# Side-chain swaps in a minibinder against an Ignavibacteria protein

The target is a cytoplasmic protein from Ignavibacteria.

Target sequence: MCGKTVHAQDAAKVAPDKVKVLFDNDKVRVLDFKFKPGEKTGMHSHPEYILYVLNGGTSKTTLSNGKTSEMTTKAGEVRWNEAVTHDNENIGKTEIHALVIELKTPTKK

Starting binder sequence: GSAEREEFRREIREFEEMLEEAQAALNASEEEDSRELRRFKRLIDIGYEILEIFRRAAEASDEEIRVARRIARVFFSAFRRMLRRFRRRRGQ

Co-folded model of the target and the binder:
């Protein structure tokens, strides 16, 4: 039996030691992500978001379906990402530090 | 103090000017609706939300301004780079 609903988990609640909420309103939430070599964020969800890299590194991303990928980033890099549920592991040698700018979806009526 | 507040206000005005230029470029564009164009529109809109937050923060106490300005500089830098990236992709 597969679950009918992937339980969305808030990054700030899953990894409070690695994630700070810088601000949060009805249109955007900005998270400060910081994690050291060998650390994992834990499975968490984002809506569509913009990633801005403050200090780069190499991460291994595991999706909710178990698929993995690796990404190496550099300071100043920006990426526009689709909504995702994933776990991130720092597999490099530097502390990864990035802003995640979550683009909130208006509530449908 | 007051010198830091005035610098912060200047930085906020510079950011607003950058958003105005990006909006003008968008308004002058005859491009077809695309994912990249929609993302550019959204980036500008988010920029204005952030601008409002920092405009209000510039009127806080001197200590609060020091912290807010440090955070604002990171955001302004990030948005400037993102806007340049979208404009460069569009041949601007």
């Amino acid at each position: 039996m597969c679950g009918k609903t992937v339980h969305a988990q808030d990054a700030a609640k899953v990894a409070p030691d690695k994630v700070k909420v810088l601000f949060d309103n009805d249109k955007v939430r900005v998270l400060d992500f910081k994690f050291k070599p060998g650390e994992k964020t834990g499975m968490h969800s984002h809506p569509e978001y913009i990633l801005y890299v403050l200090n780069g590194g190499t991460s291994k991303t595991t999706l909710s379906n178990g698929k993995t990928s690796e990404m190496t980033t550099k300071a100043g890099e920006v990426r526009w990402n689709e909504a995702v549920t994933h776990d991130n592991e720092n597999i490099g040698k530097t502390e990864i530090h990035a802003l995640v700018i979550e683009l909130k979806t208006p509530t449908k009526k | 103090g007051s010198a830091e507040r005035e610098e912060f206000r200047r930085e906020i005005r510079e950011f607003e000017e950058m958003l105005e230029e990006a909006q003008a470029a968008l308004n002058a564009s005859e491009e077809e609706d695309s994912r990249e164009l929609r993302r550019f529109k959204r980036l500008i809109d988010i920029g204005y939300e952030i601008l409002e937050i920092f405009r209000r923060a510039a009127e806080a106490s001197d200590e609060e301004i020091r912290v807010a300005r440090r955070i604002a500089r990171v955001f302004f830098s990030a948005f400037r780079r993102m806007l340049r990236r979208f404009r460069r992709r569009r041949g601007q």

Every structure here is computed, and every verdict on binding is a prediction drawn from a modeled interface, not a measurement.

## Trial 1

Q: Binder Ile53, on helix 2, rests against target Phe23, while binder Arg70, on helix 3, has no steady partner. What do I53E and R70F do together?

A: They are predicted to improve binding, and the result becomes the working design. Glu53 hydrogen-bonds to target Asn25, Phe70 makes no lasting contact, and binder Val74 loses target Leu54. A polar partner for Asn25 may help, though neither swap is tested alone.

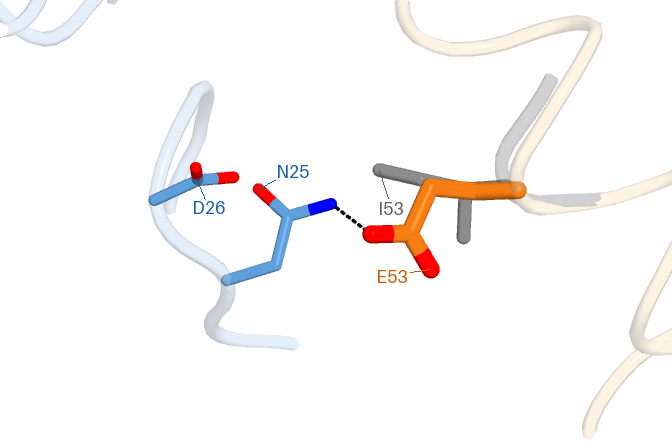
I53E near target Asn25 and Asp26, with the old binder laid onto the new pose, the old side chain gray, the new one orange and target residues blue. These views use one predicted model apiece and draw its polar contacts as dashes; some don't hold up in repeat predictions, and the text doesn't count them.

## Trial 2

Q: Binder Ile46, on helix 2, lies against target Leu103. How does I46R fare?

A: It scores below the working design and is dropped. Arg46 forms a salt bridge with target Glu48 and hydrogen-bonds to the backbone of target Leu103 and Lys104. However, the binder shifts: its Arg42 loses a backbone bond to Leu103, and its Met82 leaves target Val78. The new arginine may be competing for a site that its neighbor already serves.

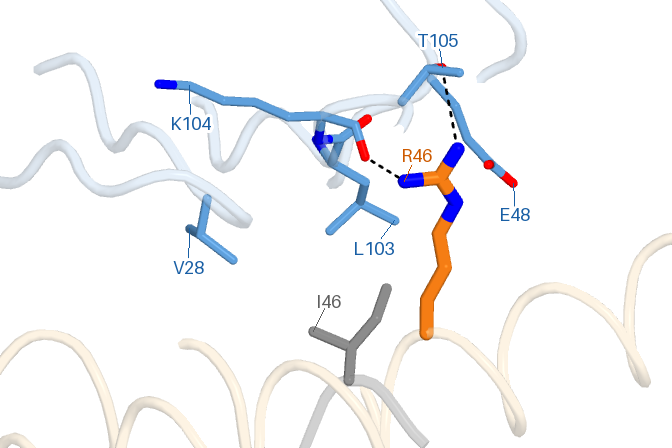
I46R with target Val28, Glu48, Leu103 and Lys104.

## Trial 3

Q: On helix 2, binder Arg39 lies against target Trp80 and pairs with target Glu82, while binder Glu53 bonds to target Asn25. What follows from R39W and E53N?

A: The pair is expected to reduce affinity sharply and is discarded. The binder cannot be placed reliably, so there are no new contacts to read. A bulky ring may fit poorly at 39, or the shorter asparagine may miss Asn25.

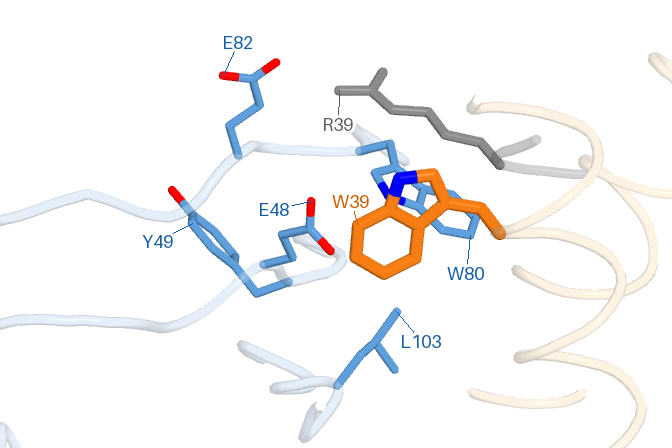
R39W with target Glu48, Trp80 and Glu82.

## Trial 4

Q: Binder Arg35, on helix 2, forms a salt bridge with target Glu82, and binder Val67, on helix 3, has no stable contact. What is the effect of R35N with V67N?

A: This version outperforms the working design in silico and replaces it. Neither asparagine engages the target steadily, though binder Ile46 gains target Val28. The bridge from position 35 appears dispensable, but the contacts do not clearly explain the gain.

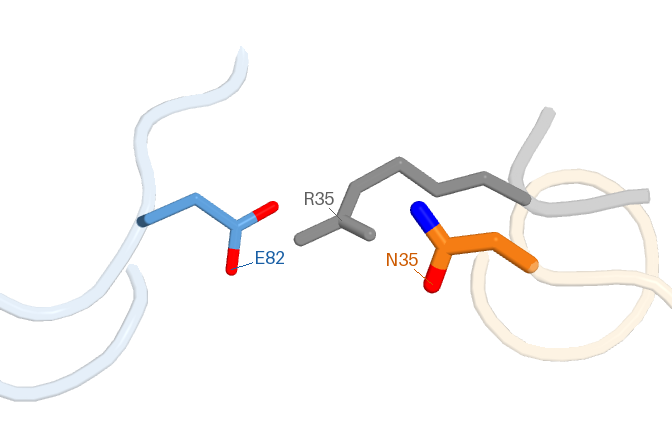
R35N with target Glu82.

## Trial 5

Q: Binder Glu49, on helix 2, touches target Lys27 but sits near the like charge of target Asp26. Binder Arg81, on helix 3, meets target Gly76 and Val78, bonding to the glycine's backbone. How do E49D and R81H compare?

A: They are expected to enhance affinity, and both are kept. Asp49 forms a salt bridge with Lys27, His81 retains target Val78, and binder Phe75 loses target Val28 and Val30. The shorter acid plausibly reaches the lysine with less repulsion from Asp26, although the histidine may also contribute.

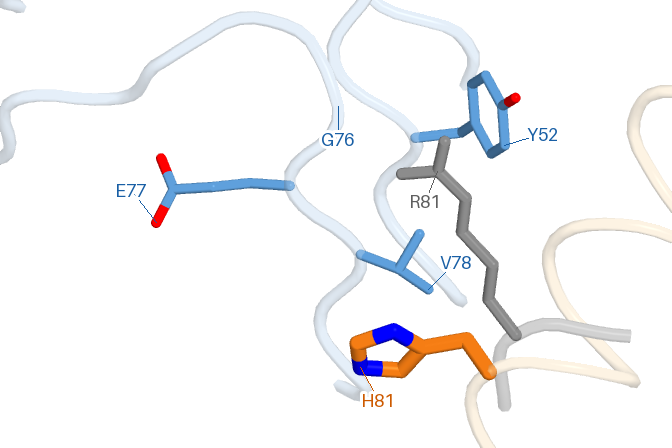
R81H with target Tyr52, Gly76, Glu77 and Val78.

## Trial 6

Q: Binder Arg38, on helix 2, pairs with target Glu48, and binder Phe70 by now leans on target Leu99. What happens with R38Y and F70I?

A: The swaps are predicted to impair binding, so neither stays. Both new side chains lack steady contacts. Binder Val74 and Phe75 pick up target Ile101 and Val28, respectively, while binder Arg42 loses its packing against target Leu103. Giving up the charge pair, the aromatic contact or both probably outweighs the gains.

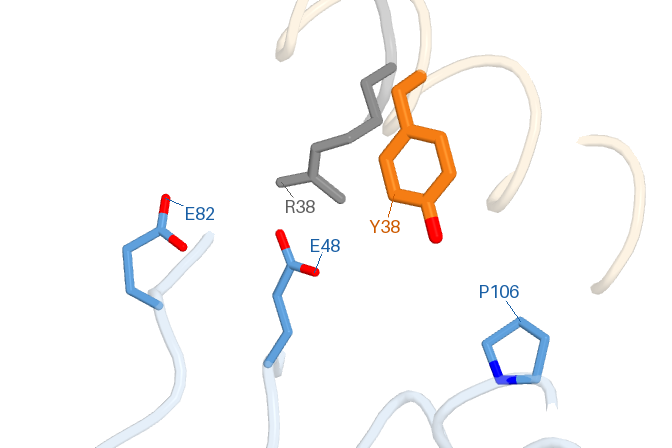
R38Y with target Glu48, Glu82 and Pro106.

## Trial 7

Q: On helix 3, binder Ile71 covers target Leu22, Phe23 and Val30, and binder Phe75 meets target Ile101. What comes of I71L with F75I?

A: The pair scores about level with the working design, which stays as it is. Leu71 keeps the same partners and Ile75 moves to Val30. Binder Met82 regains target Val78, while binder Ile50 and Glu53 lose packing against target Phe23 and Asn25. These trades seem to cancel.

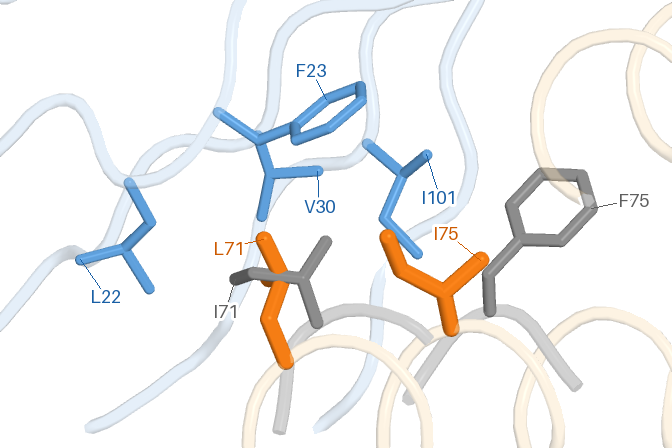
I71L and F75I with target Leu22, Phe23, Val30 and Ile101.

## Trial 8

Q: Binder Ala78, on helix 3, only grazes target Ile50, Tyr52, Val78 and Ile101. What does A78V do?

A: It is predicted to improve binding and joins the working design. The new valine nestles against target Ile50, Tyr52 and Val78. Binder Phe70 gains target Leu22 and binder Phe75 regains target Val30, although binder Ser77 loses a hydrogen bond to Tyr52. This swap stands alone and so earns the credit: its extra methyl groups likely fill hydrophobic space that alanine leaves open.

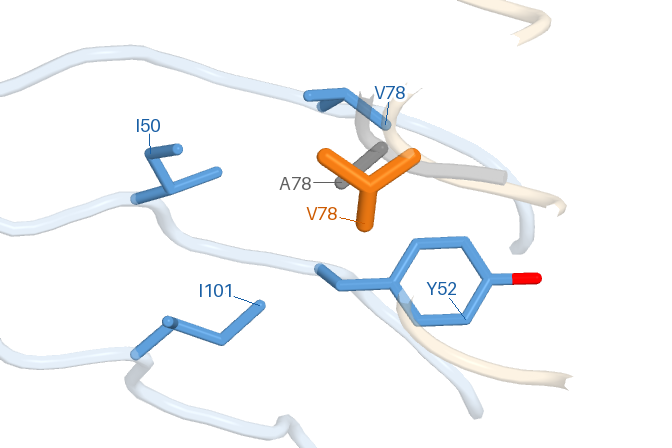
Binder A78V with target Ile50, Tyr52, Val78 and Ile101.

## Trial 9

Q: Binder Ile46 touches target Val28, and binder Phe75 spans target Val30 and Ile101. How do I46L and F75W fare?

A: They underperform in silico and are set aside. Leu46 adds target Lys27, Trp75 exchanges Val30 for Val28, and binder Arg85 loses its hydrogen bond to the backbone of target Val78. Both positions remain hydrophobic, so the cost may lie in shape, from either the altered branching or the larger ring.

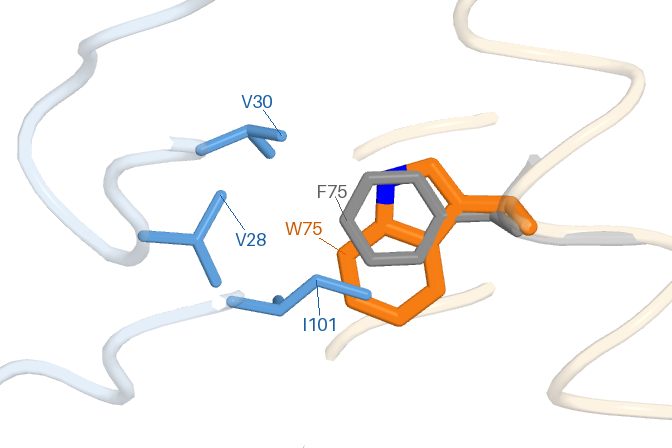
F75W with target Val28, Val30 and Ile101.

## Trial 10

Q: Binder Phe8, on helix 1, has no steady target contact, and binder Ile50, on helix 2, just brushes target Val28. What follows from F8L and I50A?

A: The result scores above the working design, and both swaps carry forward. Leu8 stays out of the interface, while Ala50 settles against target Phe23. Binder Phe75 also reaches Phe23, binder Asp45 meets target Lys27, and binder Met82 meets target Ile50. Some contacts with target Val78, Trp80 and Ile101 lapse. A smaller residue at binder position 50 may let the helices seat more closely, though an indirect effect of Leu8 is possible.

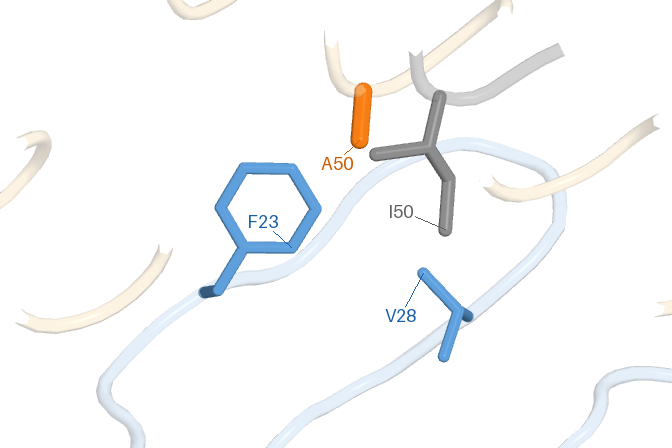
Binder I50A with target Phe23 and Val28.

## Trial 11

Q: On helix 3, binder Ile71 contacts target Leu22, Phe23 and Val30, and binder Val74 contacts target Tyr52 and Leu99. What is the effect of I71L with V74L?

A: The combination is expected to reduce affinity and is not kept. Leu71 holds only Phe23, while Leu74 finds no additional partner. Leucines about a helical turn apart may fit this surface less well together.

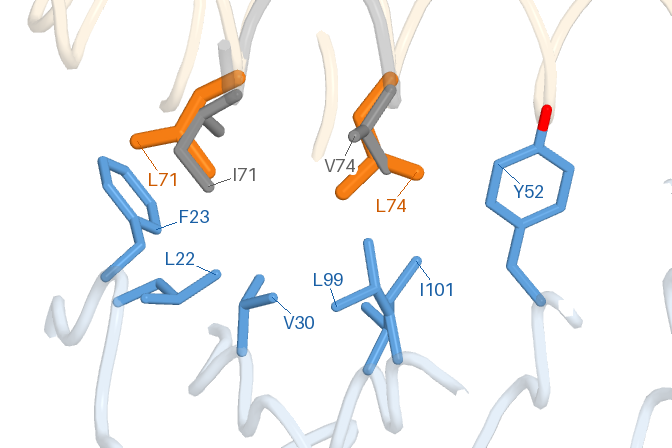
V74L and I71L with target Leu22, Phe23, Val30, Tyr52 and Leu99.

## Trial 12

Q: With binder Ile71 still on target Leu22, Phe23 and Val30, what does I71L do alone?

A: Predicted binding is essentially unchanged, and Ile71 stays. Leu71 keeps Leu22 and Phe23 but lets go of Val30. The previous trial's loss therefore seems to involve Leu74, by itself or in combination.

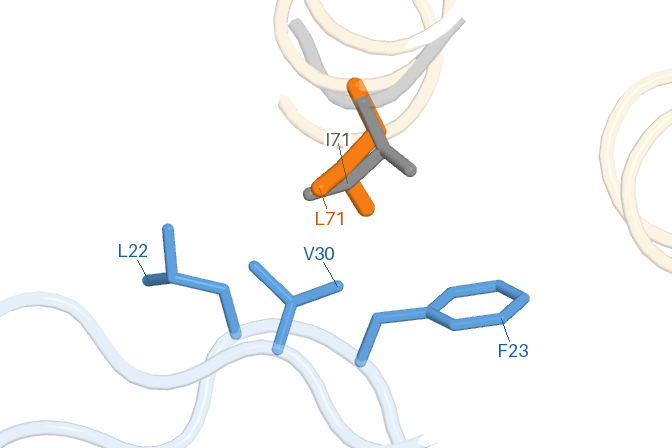
I71L with target Leu22, Phe23 and Val30.

## Trial 13

Q: Binder Leu83, on helix 3, makes no lasting contact with the target. How does L83I compare?

A: It scores below the working design and is dropped. Ile83 has no steady partner either, but neighboring binder Met82 loses target Ile50. Isoleucine branches nearer the backbone and favors helices less than leucine does, so it may disturb how the helix presents Met82.

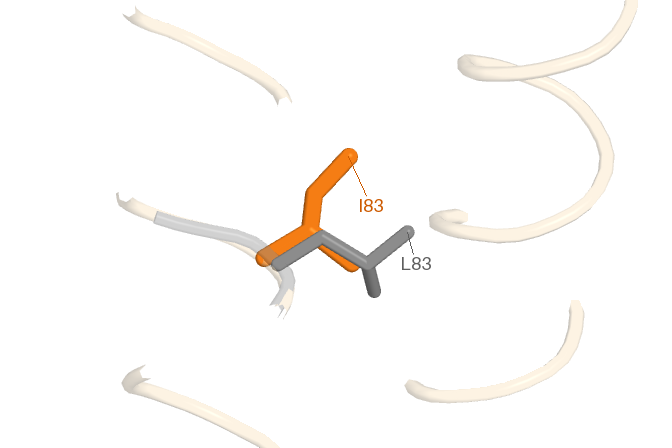
L83I, with no target residue near enough to draw.

## Trial 14

Q: Binder Tyr48, on helix 2, has no stable target partner, and binder Val74 rests on target Tyr52 and Leu99. What happens with Y48R and V74L?

A: They roughly match the working design in silico and are not adopted. Arg48 remains unengaged, while Leu74 adds target Val30 and Ile101. Leucine can apparently fit here in some settings, but touching more residues need not raise predicted affinity.

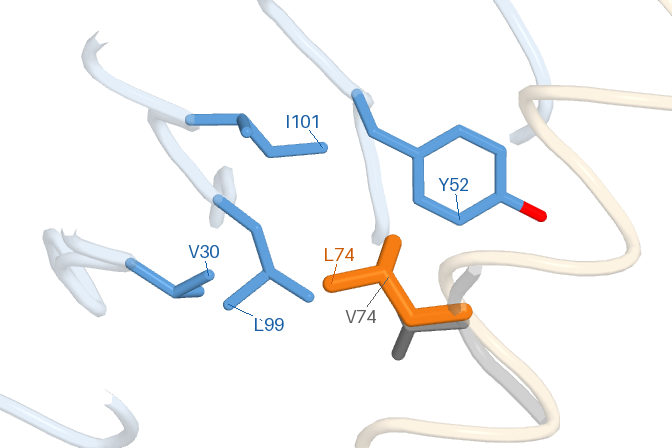
V74L with target Val30, Tyr52, Leu99 and Ile101.

## Trial 15

Q: Binder Arg39 bridges to target Glu48 and Glu82 and lies on target Trp80. Binder Arg42, a turn along helix 2, pairs with Glu48 and bonds to the backbone of target Leu103 and Lys104. What comes of R39E and R42V?

A: Expected affinity stays about the same, and the arginines are retained. Glu39 keeps Trp80 and, though close to the like-charged Glu48, pairs with target Lys108. Both new residues touch target Thr107, whose backbone bonds to binder Arg38. New contacts with the target's tail may offset the lost salt bridges and some lost helix 3 packing.

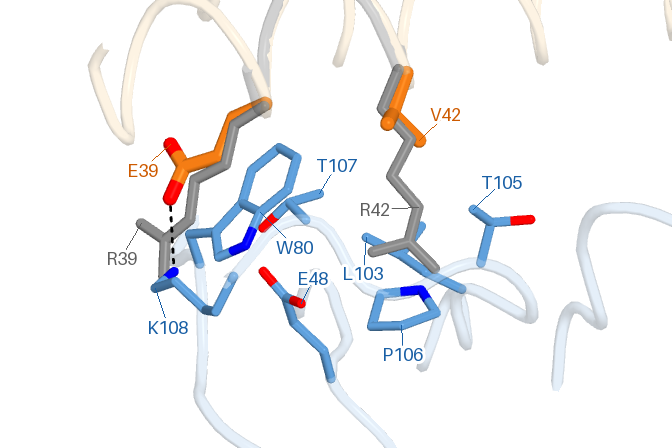
R39E and R42V with target Glu48, Trp80, Leu103, Thr107 and Lys108.

## Trial 16

Q: Binder Ala50 sits against target Phe23, and binder Val74 against target Tyr52 and Leu99. How do A50K and V74L fare?

A: They are predicted to impair binding severely and are discarded. No dependable bound arrangement emerges. Since Leu74 is tolerated in trial 14, suspicion falls mainly on Lys50, which would push a long, charged side chain into a close hydrophobic contact.

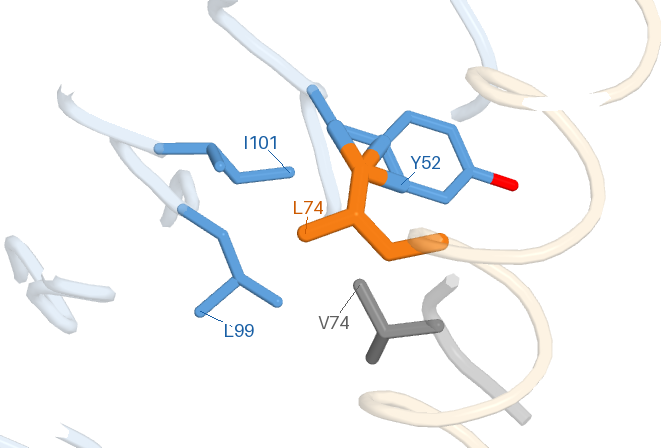
V74L with target Tyr52, Leu99 and Ile101.

## Trial 17

Q: Binder Arg42 engages target Glu48, Leu103 and Lys104, while binder Glu53 touches target Phe23 and bonds to target Asn25. What do R42H and E53M do?

A: The pair underperforms in silico and is not kept. His42 only skims Leu103 and Lys104, Met53 retains just Phe23, and binder Val78 loses target Ile101. The likely cost is that polar contacts vanish without the replacements seen in trial 15, though each swap's share is unknown.

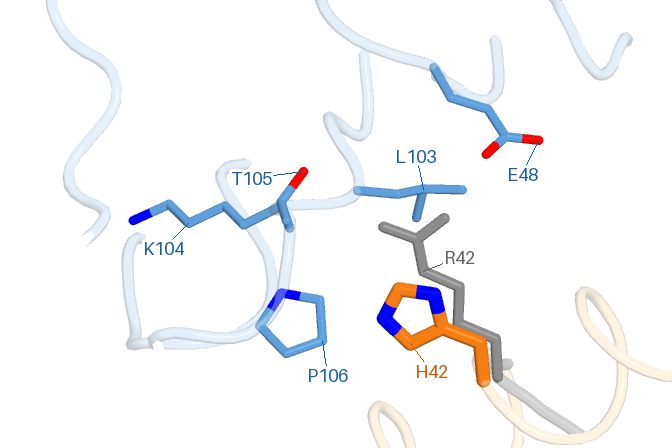
R42H with target Glu48, Leu103 and Lys104.

## What this target wants from a binder

The best design is the one from trial 10, which scores far above the start and has a confidently modeled interface. It carries F8L, R35N, E49D, I50A, E53 from the I53E swap, V67N, R70F, A78V and R81H.

Final binder sequence: GSAEREELRREIREFEEMLEEAQAALNASEEEDSNELRRFKRLIDIGYDALEEFRRAAEASDEEIRNARFIARVFFSVFRHMLRRFRRRRGQ

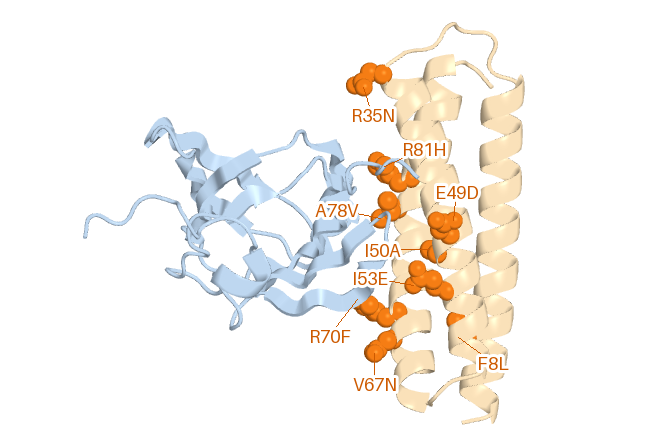
The final complex, with the target pale blue, the binder pale orange and side chains that differ from the start as orange spheres.

The predictions favor a hydrophobic face on helix 3 laid across the target's strands. Binder Phe70, Ile71, Val74 and Phe75 cover target Leu22, Phe23, Val30, Tyr52 and Leu99. Binder Val78, His81 and Met82 extend that face over target Ile50, Val78, Trp80 and Ile101. Valine in place of alanine at binder position 78 is the only gain isolated to a single swap. Variants with leucine at 71 or 74, or tryptophan at 75, bring no predicted benefit.

On helix 2, they favor isoleucine at 46 and a small residue at 50, surrounded by polar contacts. Binder Asp45 and Asp49 pair with target Lys27, and binder Glu53 bonds to target Asn25. Binder Arg39 and Arg42 serve the acidic patch of target Glu48 and Glu82, although a glutamate and valine reaching the target's tail score similarly.

The predictions argue against arginine at binder position 46 and isoleucine at 83, even though the latter lies outside the interface. With less certainty, because these swaps come paired with others, they also disfavor lysine at 50, tryptophan at 39, and removing the polar contacts at 42 and 53 without replacing them.